# An antibody Fv against SH3 domain-binding glutamic acid-rich-like protein

A loop phenylalanine stood at the center of this site on SH3 domain-binding glutamic acid-rich-like protein, with side chains from both antibody chains gathered around it. All structures and binding outcomes described here were computed by a predictive model rather than measured.

Target sequence: MVVHVFTSSSSGFVTIKKKQQDVVRFLEANKMKSEEVDIMMSEEQRQWMYKNIPPEKGPVQGNPLPPQIFNRDRYCEDYDSFFESKESNTVFSFLGLKSQLASKEEP

Starting Fv: VH: QVQLVQSGAEVKKPGASVKVSCKASGYTFTTYVMNWVRQAPGQGLEWMGNIYILHNYINYNEKFKNRVTMTRDTSTSTVYMELSSLRSEDTAVYYCARVDDSILDYWGQGTLVTVSS VL: DIVMTQSPDSLAVSLGERATINCKSSQSLYISFEGKNFVTWYQQKPGQPPKLLIYWASTRASGVPDRFSGSGSGTDFTLTISSLQAEDVAVYYCQNGLDETITFGGGTKVEIK

This is the structural model for those sequences.
Amino acid sequence: MVVHVFTSSSSGFVTIKKKQQDVVRFLEANKMKSEEVDIMMSEEQRQWMYKNIPPEKGPVQGNPLPPQIFNRDRYCEDYDSFFESKESNTVFSFLGLKSQLASKEEP
Amino acid sequence: QVQLVQSGAEVKKPGASVKVSCKASGYTFTTYVMNWVRQAPGQGLEWMGNIYILHNYINYNEKFKNRVTMTRDTSTSTVYMELSSLRSEDTAVYYCARVDDSILDYWGQGTLVTVSS
Amino acid sequence: DIVMTQSPDSLAVSLGERATINCKSSQSLYISFEGKNFVTWYQQKPGQPPKLLIYWASTRASGVPDRFSGSGSGTDFTLTISSLQAEDVAVYYCQNGLDETITFGGGTKVEIK
């Protein structure tokens, strides 16, 4: 399973850059397979991101900002939801992943 | 050369609206966030809000939320700020400023809006 | 909102002397992941828009003379003009660069004594 993190190389504010890096680095540190999708490099990927976030989870006006987190085509939600999942120890369920403990069992 | 050129000075009566434009050139307009900052005579700088051009996503300072509207036109590389229900305390110079990495690196020349009866 | 408090409100300094401006934030502006303090200084000369002077607490913007320097960390920051010139007469503002709710210090007017 591959978690896709939609990011922007032109984020405007350091807090957005920090949020993007927090997500990516957490996934890397926990050896979760993930890919970054830079919406500045592909209008097609940006439009896909906009279309695949449920309207009720997006902003009232305009389009959602990165970072946005998907497990394949399933929307996992934004940074705030990711942060809350870490605080409540539900991050694997939030990402739609099976327990990493089973995959790390020693021979 | 990055340039932000704003519309000219305006004189308004209380209760009216004003729409200030800011035309950007010298960079890729859609990849940056534009901010609006005002300065009353002899006073400091006050952030009014910003617009993420690419996303058409807008943040307003709560102080102005019900009176300010920010829009953009990507075909003319222009942002707009409209302030309604003007009061004398809205007399100020209004600036657009581009933000990059939390830094307001380029500023428009400013637009004086005078509200007087 | 992050409150930015500048001091003094005004400062009169003889030509060639040092001017020192302080800025204090209501919370730390240090981002460890970046290794930087996200405070920005602007210079505003009479009748002109603000101009970027220093960012990341201590990095001079392009074209800014060496006599301008920034220092500090966490919540306490300083802008120093080592040898005041006539063209440095301006109001100086610090800015919170930590979050999207941009806040400025109240400004420090620098004049020649």

Binder residues are marked HC (heavy chain) or LC (light chain) and numbered sequentially along each chain. Unmarked residues belong to the target.

At the start, target Phe13 lay among HC Val33, Asn50, Tyr52 and Val99 and LC Glu100 and Ile102. CDR-H3 made hydrogen bonds to the backbone on either side of it. CDR-H2 reached toward Met40, Tyr50 and Leu65, while CDR-L1 met the helix beginning at Val14.

## The rim around Phe13

In step 1, LC Asp99Gln was likely a large setback, and it was dropped. The CDR-L3 aspartate had only grazed Phe13 and Thr15, yet the variant could not be placed reliably on the target. Such faint contacts did not explain the loss.

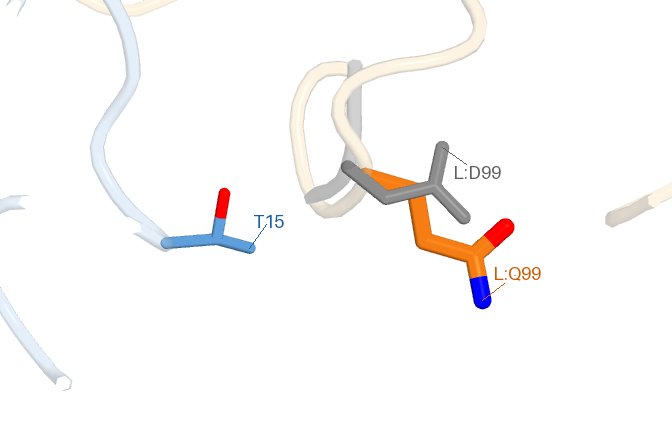
LC Asp99Gln overlaid on the earlier pose near target Thr15, with the old side chain gray, the new one orange and the target blue. Throughout, dashed lines are the polar contacts of just the one model drawn; the text follows the consensus of the predictions, so the two can differ.

When step 2 put HC Tyr52Phe/LC Phe33Leu/LC Glu100Asp into the binder, predicted affinity fell sharply, and the set was discarded. HC Tyr52 had rested against Phe13 and Leu65, LC Phe33 against Gln21, and LC Glu100 against Phe13. No dependable pose emerged, and the damage could not be assigned to any one of the trimmed side chains.

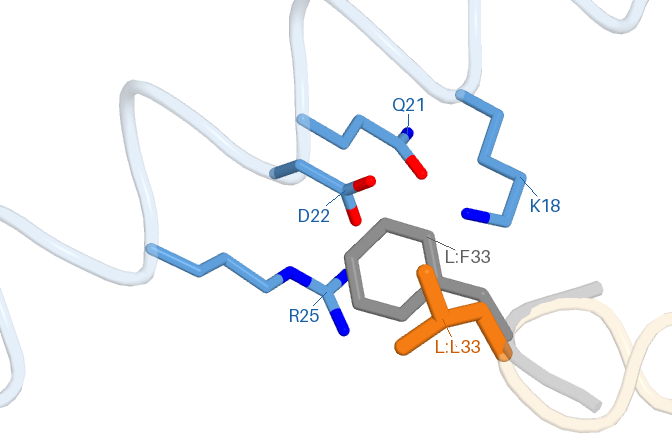
LC Phe33Leu overlaid on the earlier pose, with target Lys18, Gln21, Asp22 and Arg25.

## CDR-H3 and its neighbors along Ser10 to Val14

Relative to the running best, HC Asp101Thr in step 3 gave an equivalent predicted binder and was not adopted. Threonine kept the backbone-to-backbone hydrogen bond with Gly12, though HC His55 stopped packing against Asn63. A bond between main-chain atoms probably asked little of the side chain.

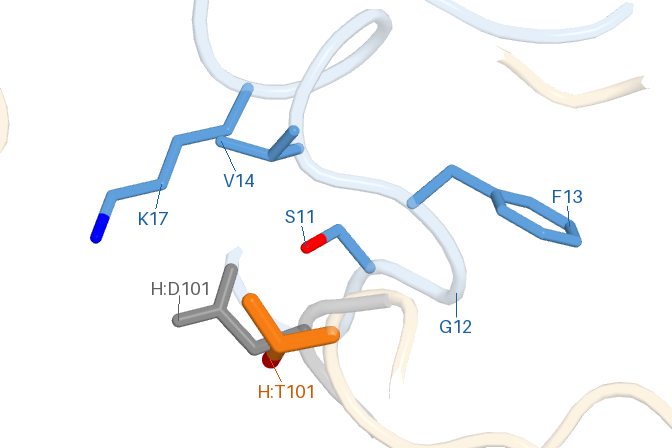
HC Asp101Thr with target Ser11 through Val14 and Lys17.

In step 4, HC Asn50Met/HC Asp100Leu/LC Phe38Met was likely a wash, leaving the running best unchanged. The methionines inherited the old contacts, HC Met50 with Phe13 and LC Met38 with Val14, while HC Leu100 merely brushed Ser11 and Gly12. HC Val99 gained contact with Gly12 as HC Val33 lost Phe13, so packing seemed reshuffled without being enlarged.

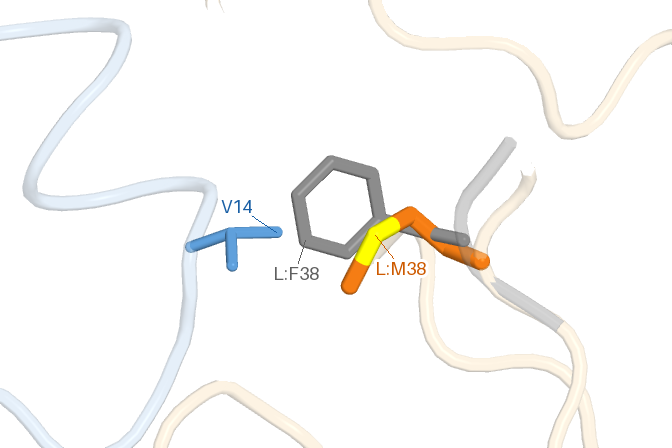
LC Phe38Met beside target Val14.

When HC Ser102Ala went into the binder in step 5, predicted affinity dropped steeply, and serine was retained. It had formed a main-chain hydrogen bond with Gly12 and a side-chain one to the backbone of Val14. Alanine lacked the hydroxyl and yielded no trustworthy pose, suggesting that this small polar group anchored CDR-H3 beside Phe13.

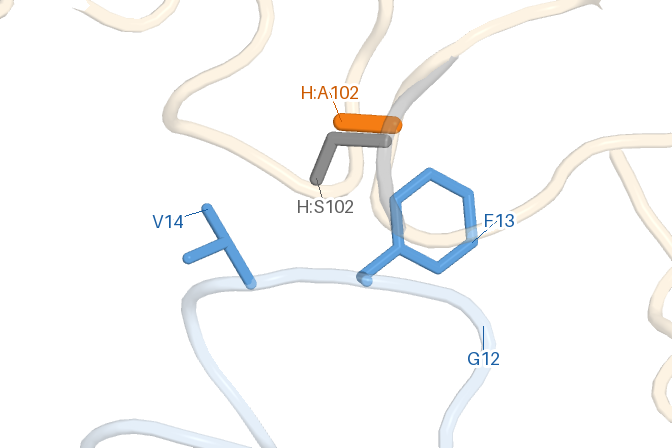
HC Ser102Ala overlaid on the earlier pose, with target Gly12, Phe13 and Val14.

Compared with the running best, HC Thr31Asn/HC Tyr32Gln/HC Asp101Ile in step 6 left modelled binding about equal and was set aside. In CDR-H1, HC Asn31 preserved the backbone hydrogen bond to Ser10 and the contact with Met40, and neither residue at HC 32 engaged the target steadily. HC Ile101 still bonded to Gly12, again pointing to a backbone role. Packing of HC Val33 with Phe13 and HC His55 with Asn63 lapsed at no evident cost.

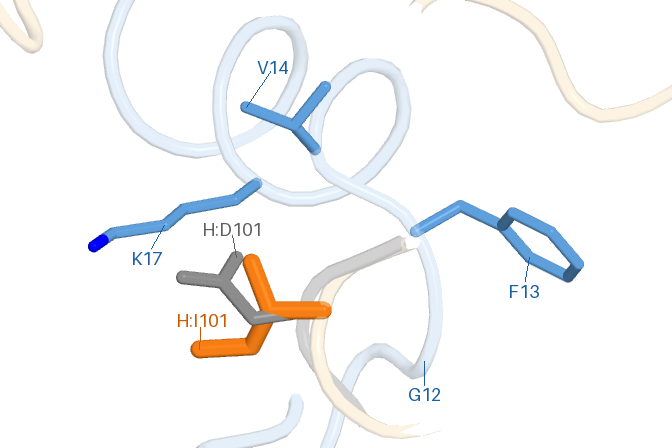
HC Asp101Ile with target Gly12, Phe13, Val14 and Lys17.

## The light chain at the start of the helix

In step 7, LC Gly97Arg was likely a major setback and went no further. The CDR-L3 glycine had sat just within reach of Val14, and with arginine no reliable complex was found. A long, charged side chain plausibly had no room there.

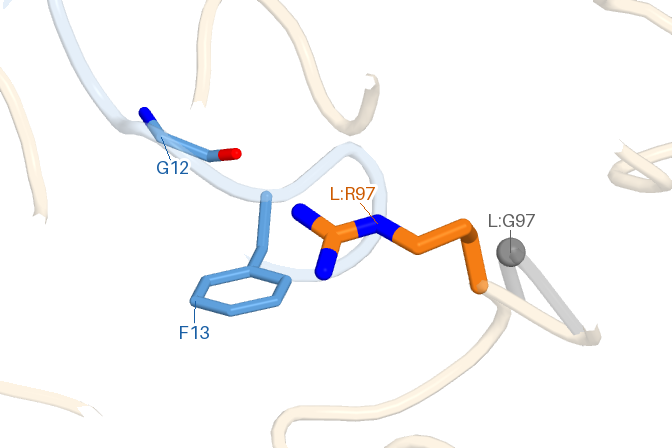
LC Gly97Arg overlaid on the earlier pose, with target Gly12 and Phe13.

When step 8 introduced LC Glu34Val, computed affinity held, and the running best stood. The CDR-L1 glutamate had touched Val14 and formed a salt bridge with Lys17, whereas valine met His4 in a different pose. Because the binder had moved, the tie did not show that the salt bridge was dispensable in the original arrangement.

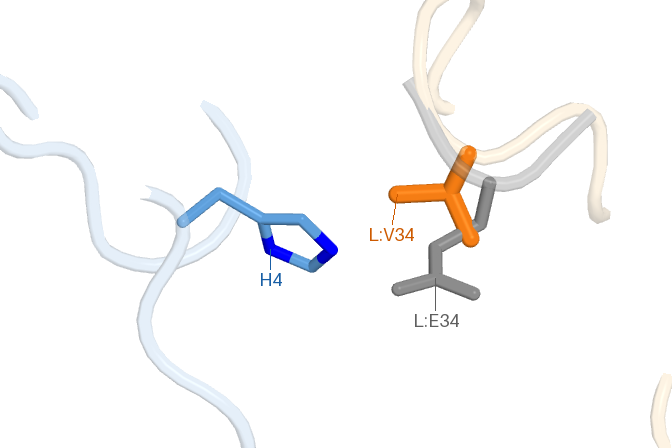
LC Glu34Val near target His4, with the old binder overlaid on the new pose.

## CDR-H2 and the Leu65 patch

Relative to the running best, HC Tyr52His/HC Leu54Arg/HC Val99Asn in step 9 made a far poorer predicted binder and was rejected. HC Tyr52 and HC Val99 had flanked Phe13, and HC Leu54 had lain against Met40 and Arg46. The variant had no convincing placement. More polar surroundings for Phe13, or a positive charge near Arg46, could each have contributed.

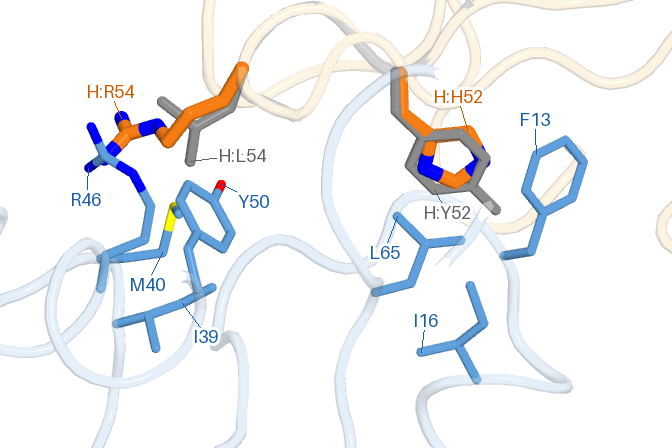
HC Tyr52His/HC Leu54Arg overlaid on the earlier pose, with target residues including Phe13, Met40, Arg46 and Leu65.

In step 10, HC Tyr57Leu/LC Ile31Val/LC Leu98Met was likely a setback, so the starting design remained the running best. HC Tyr57 had covered Pro59 and Leu65, while both light-chain residues had skimmed the helix around Val14. The binder shifted, bringing HC Leu57 to Phe92 and Ser99, LC Val31 to Arg72, and LC Met98 faintly to Met1 and Arg72. Losing an aromatic ring against proline may have mattered, but that change was not tested alone.

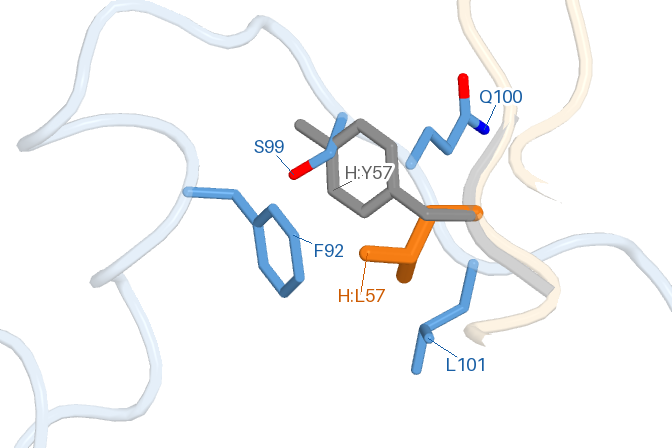
HC Tyr57Leu near target Phe92, Ser99, Gln100 and Leu101, with the old binder overlaid on the new pose.

## CDR-L1 along the helix

When LC Phe38Tyr entered the binder in step 11, predicted affinity rose, and this variant became the running best. Both rings lay against Val14, while HC Val33 lost its packing with Phe13 and HC His55 its packing with Asn63. The added hydroxyl showed no hydrogen bond to the target, so the contacts left the gain unexplained.

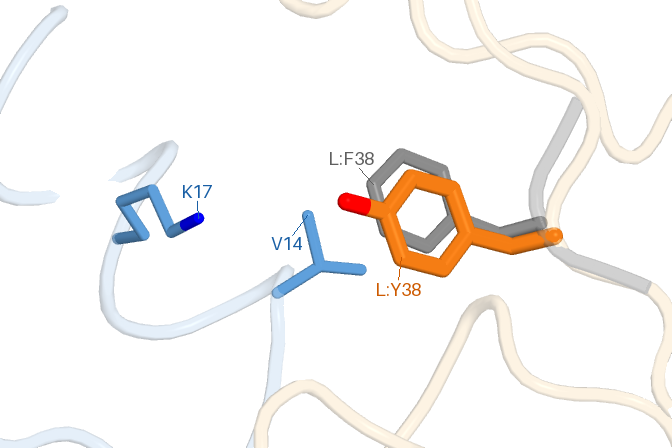
LC Phe38Tyr with target Val14 and Lys17.

Against that running best, LC Ile31Glu in step 12 produced a comparable predicted binder and was not kept. Isoleucine had contacted Val14, and glutamate leaned on Lys18 instead, without a salt bridge. LC Glu100 gained a hydrogen bond to Thr15 and contact with Ile16, and packing against Lys17 passed from LC Phe33 to LC Glu34. These exchanges apparently balanced out.

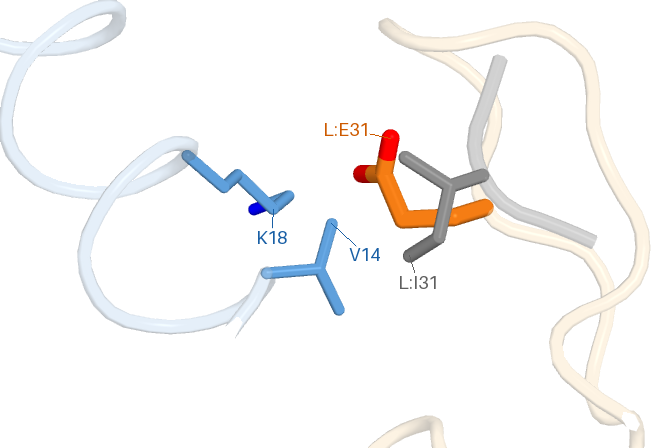
LC Ile31Glu with target Val14 and Lys18.

In step 13, LC Phe33Asp was likely an improvement, and it was carried forward with LC Tyr38. Phenylalanine had lain across Lys17, Lys18 and Gln21, a polar setting for a hydrophobic ring. Aspartate formed salt bridges with Lys18 and Arg25, which presumably outweighed repulsion from nearby Asp22. HC Tyr52 and LC Glu100 also picked up contact with Ile16.

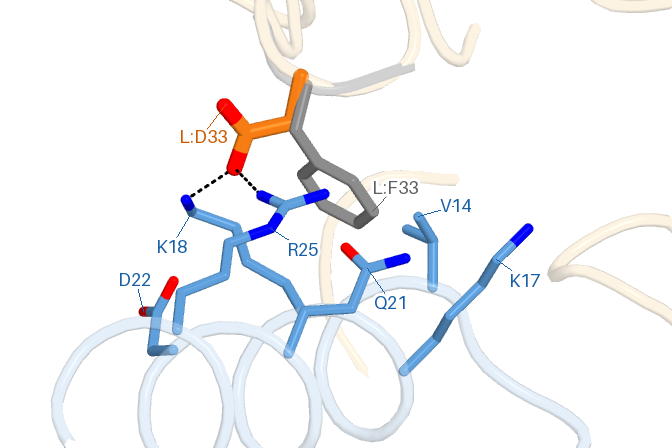
LC Phe33Asp with target Val14, Lys17, Lys18, Gln21, Asp22 and Arg25.

## Across the site from Met40 to Val14

When step 14 added HC Thr31Lys/HC Tyr52Phe/LC Asp99Gln, expected affinity rose, and all three joined the running best. Each kept its predecessor's partners: HC Lys31 with Ser10 and Met40, HC Phe52 with Phe13, Ile16 and Leu65, and LC Gln99 marginally with Phe13 and Thr15. The new contacts lay elsewhere, as HC Val33 returned to Phe13, HC His55 reached Pro66, and LC Glu100 formed a salt bridge with Lys19.

No single mutation could be credited. LC Asp99Gln had fared badly alone in step 1, as had the set containing HC Tyr52Phe in step 2, so the surrounding sequence appeared to matter.

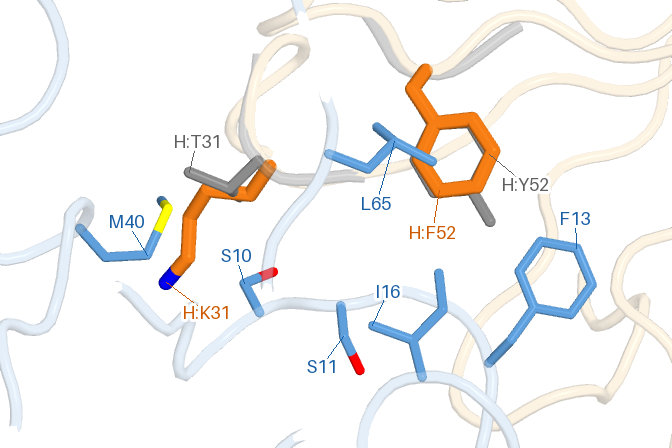
HC Thr31Lys/HC Tyr52Phe with target Ser10, Ser11, Phe13, Ile16, Met40 and Leu65.

Relative to the running best, HC Leu54Arg/HC Tyr57Asn/LC Tyr38Pro in step 15 made a much weaker predicted binder and was discarded. HC Arg54 still touched Met40 and Arg46 but set its positive charge beside the latter. HC Asn57 kept Leu65 and bonded to the Asn63 backbone while giving up Pro59. LC Pro38 lost Val14, which LC Trp56 now met. HC Lys31, HC Val33 and HC His55 also came away from Met40, Phe13 and Pro66, respectively. Charge repulsion and the missing aromatic rings were plausible causes that could not be separated.

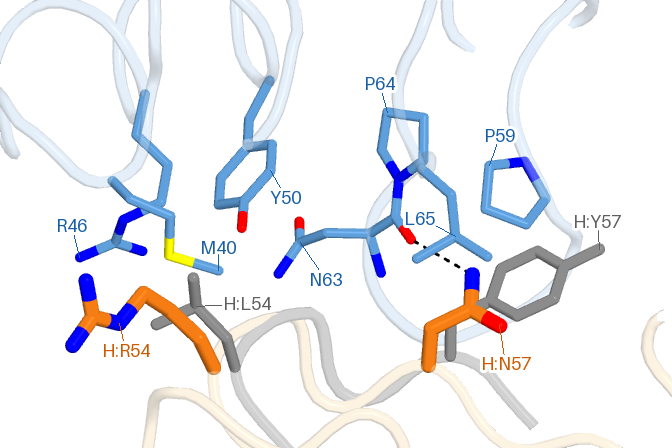
HC Leu54Arg/HC Tyr57Asn with target residues including Met40, Arg46, Pro59, Asn63 and Leu65.

## The whole interface

The best design came from step 14 and carried HC Thr31Lys/HC Tyr52Phe/LC Phe33Asp/LC Phe38Tyr/LC Asp99Gln. It was predicted to bind far better than the starting Fv, with a confidently modelled interface.

Final Fv: VH: QVQLVQSGAEVKKPGASVKVSCKASGYTFTKYVMNWVRQAPGQGLEWMGNIFILHNYINYNEKFKNRVTMTRDTSTSTVYMELSSLRSEDTAVYYCARVDDSILDYWGQGTLVTVSS VL: DIVMTQSPDSLAVSLGERATINCKSSQSLYISDEGKNYVTWYQQKPGQPPKLLIYWASTRASGVPDRFSGSGSGTDFTLTISSLQAEDVAVYYCQNGLQETITFGGGTKVEIK

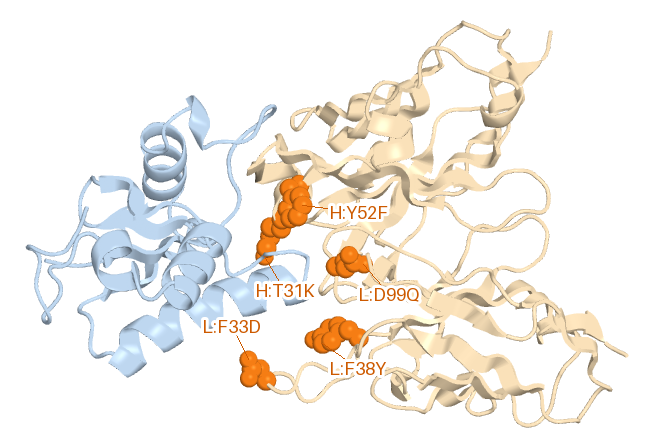
The final complex, with the target pale blue, the binder pale orange and side chains that differ from the start as orange spheres.

The predictions favored a largely hydrophobic enclosure for Phe13, built from an aromatic ring at HC 52 together with HC Val33, HC Val99 and LC Ile102. Beside it they favored the hydroxyl of HC Ser102, whereas HC 31 and HC 101 bonded through their backbones and accepted varied side chains. In CDR-H2, the preferred designs kept HC Leu54 against Met40 and Arg46, and HC Tyr57 against Pro59 and Leu65. HC His55 supplied hydrogen bonds to Tyr50 and Asn63, although it was never varied.

Along the helix, the predictions favored tyrosine at LC 38 against Val14 and acidic side chains facing the basic residues: LC Asp33 with Lys18 and Arg25, LC Glu34 with Lys17, and LC Glu100 with Lys19. Another acid at LC 31 brought no predicted benefit. The clearest changes to avoid were removing the HC Ser102 hydroxyl and replacing LC Gly97 with bulky arginine. Arginine at HC 54, loss of the ring at HC 57 and proline at LC 38 also looked unfavorable, though each was seen only alongside other mutations.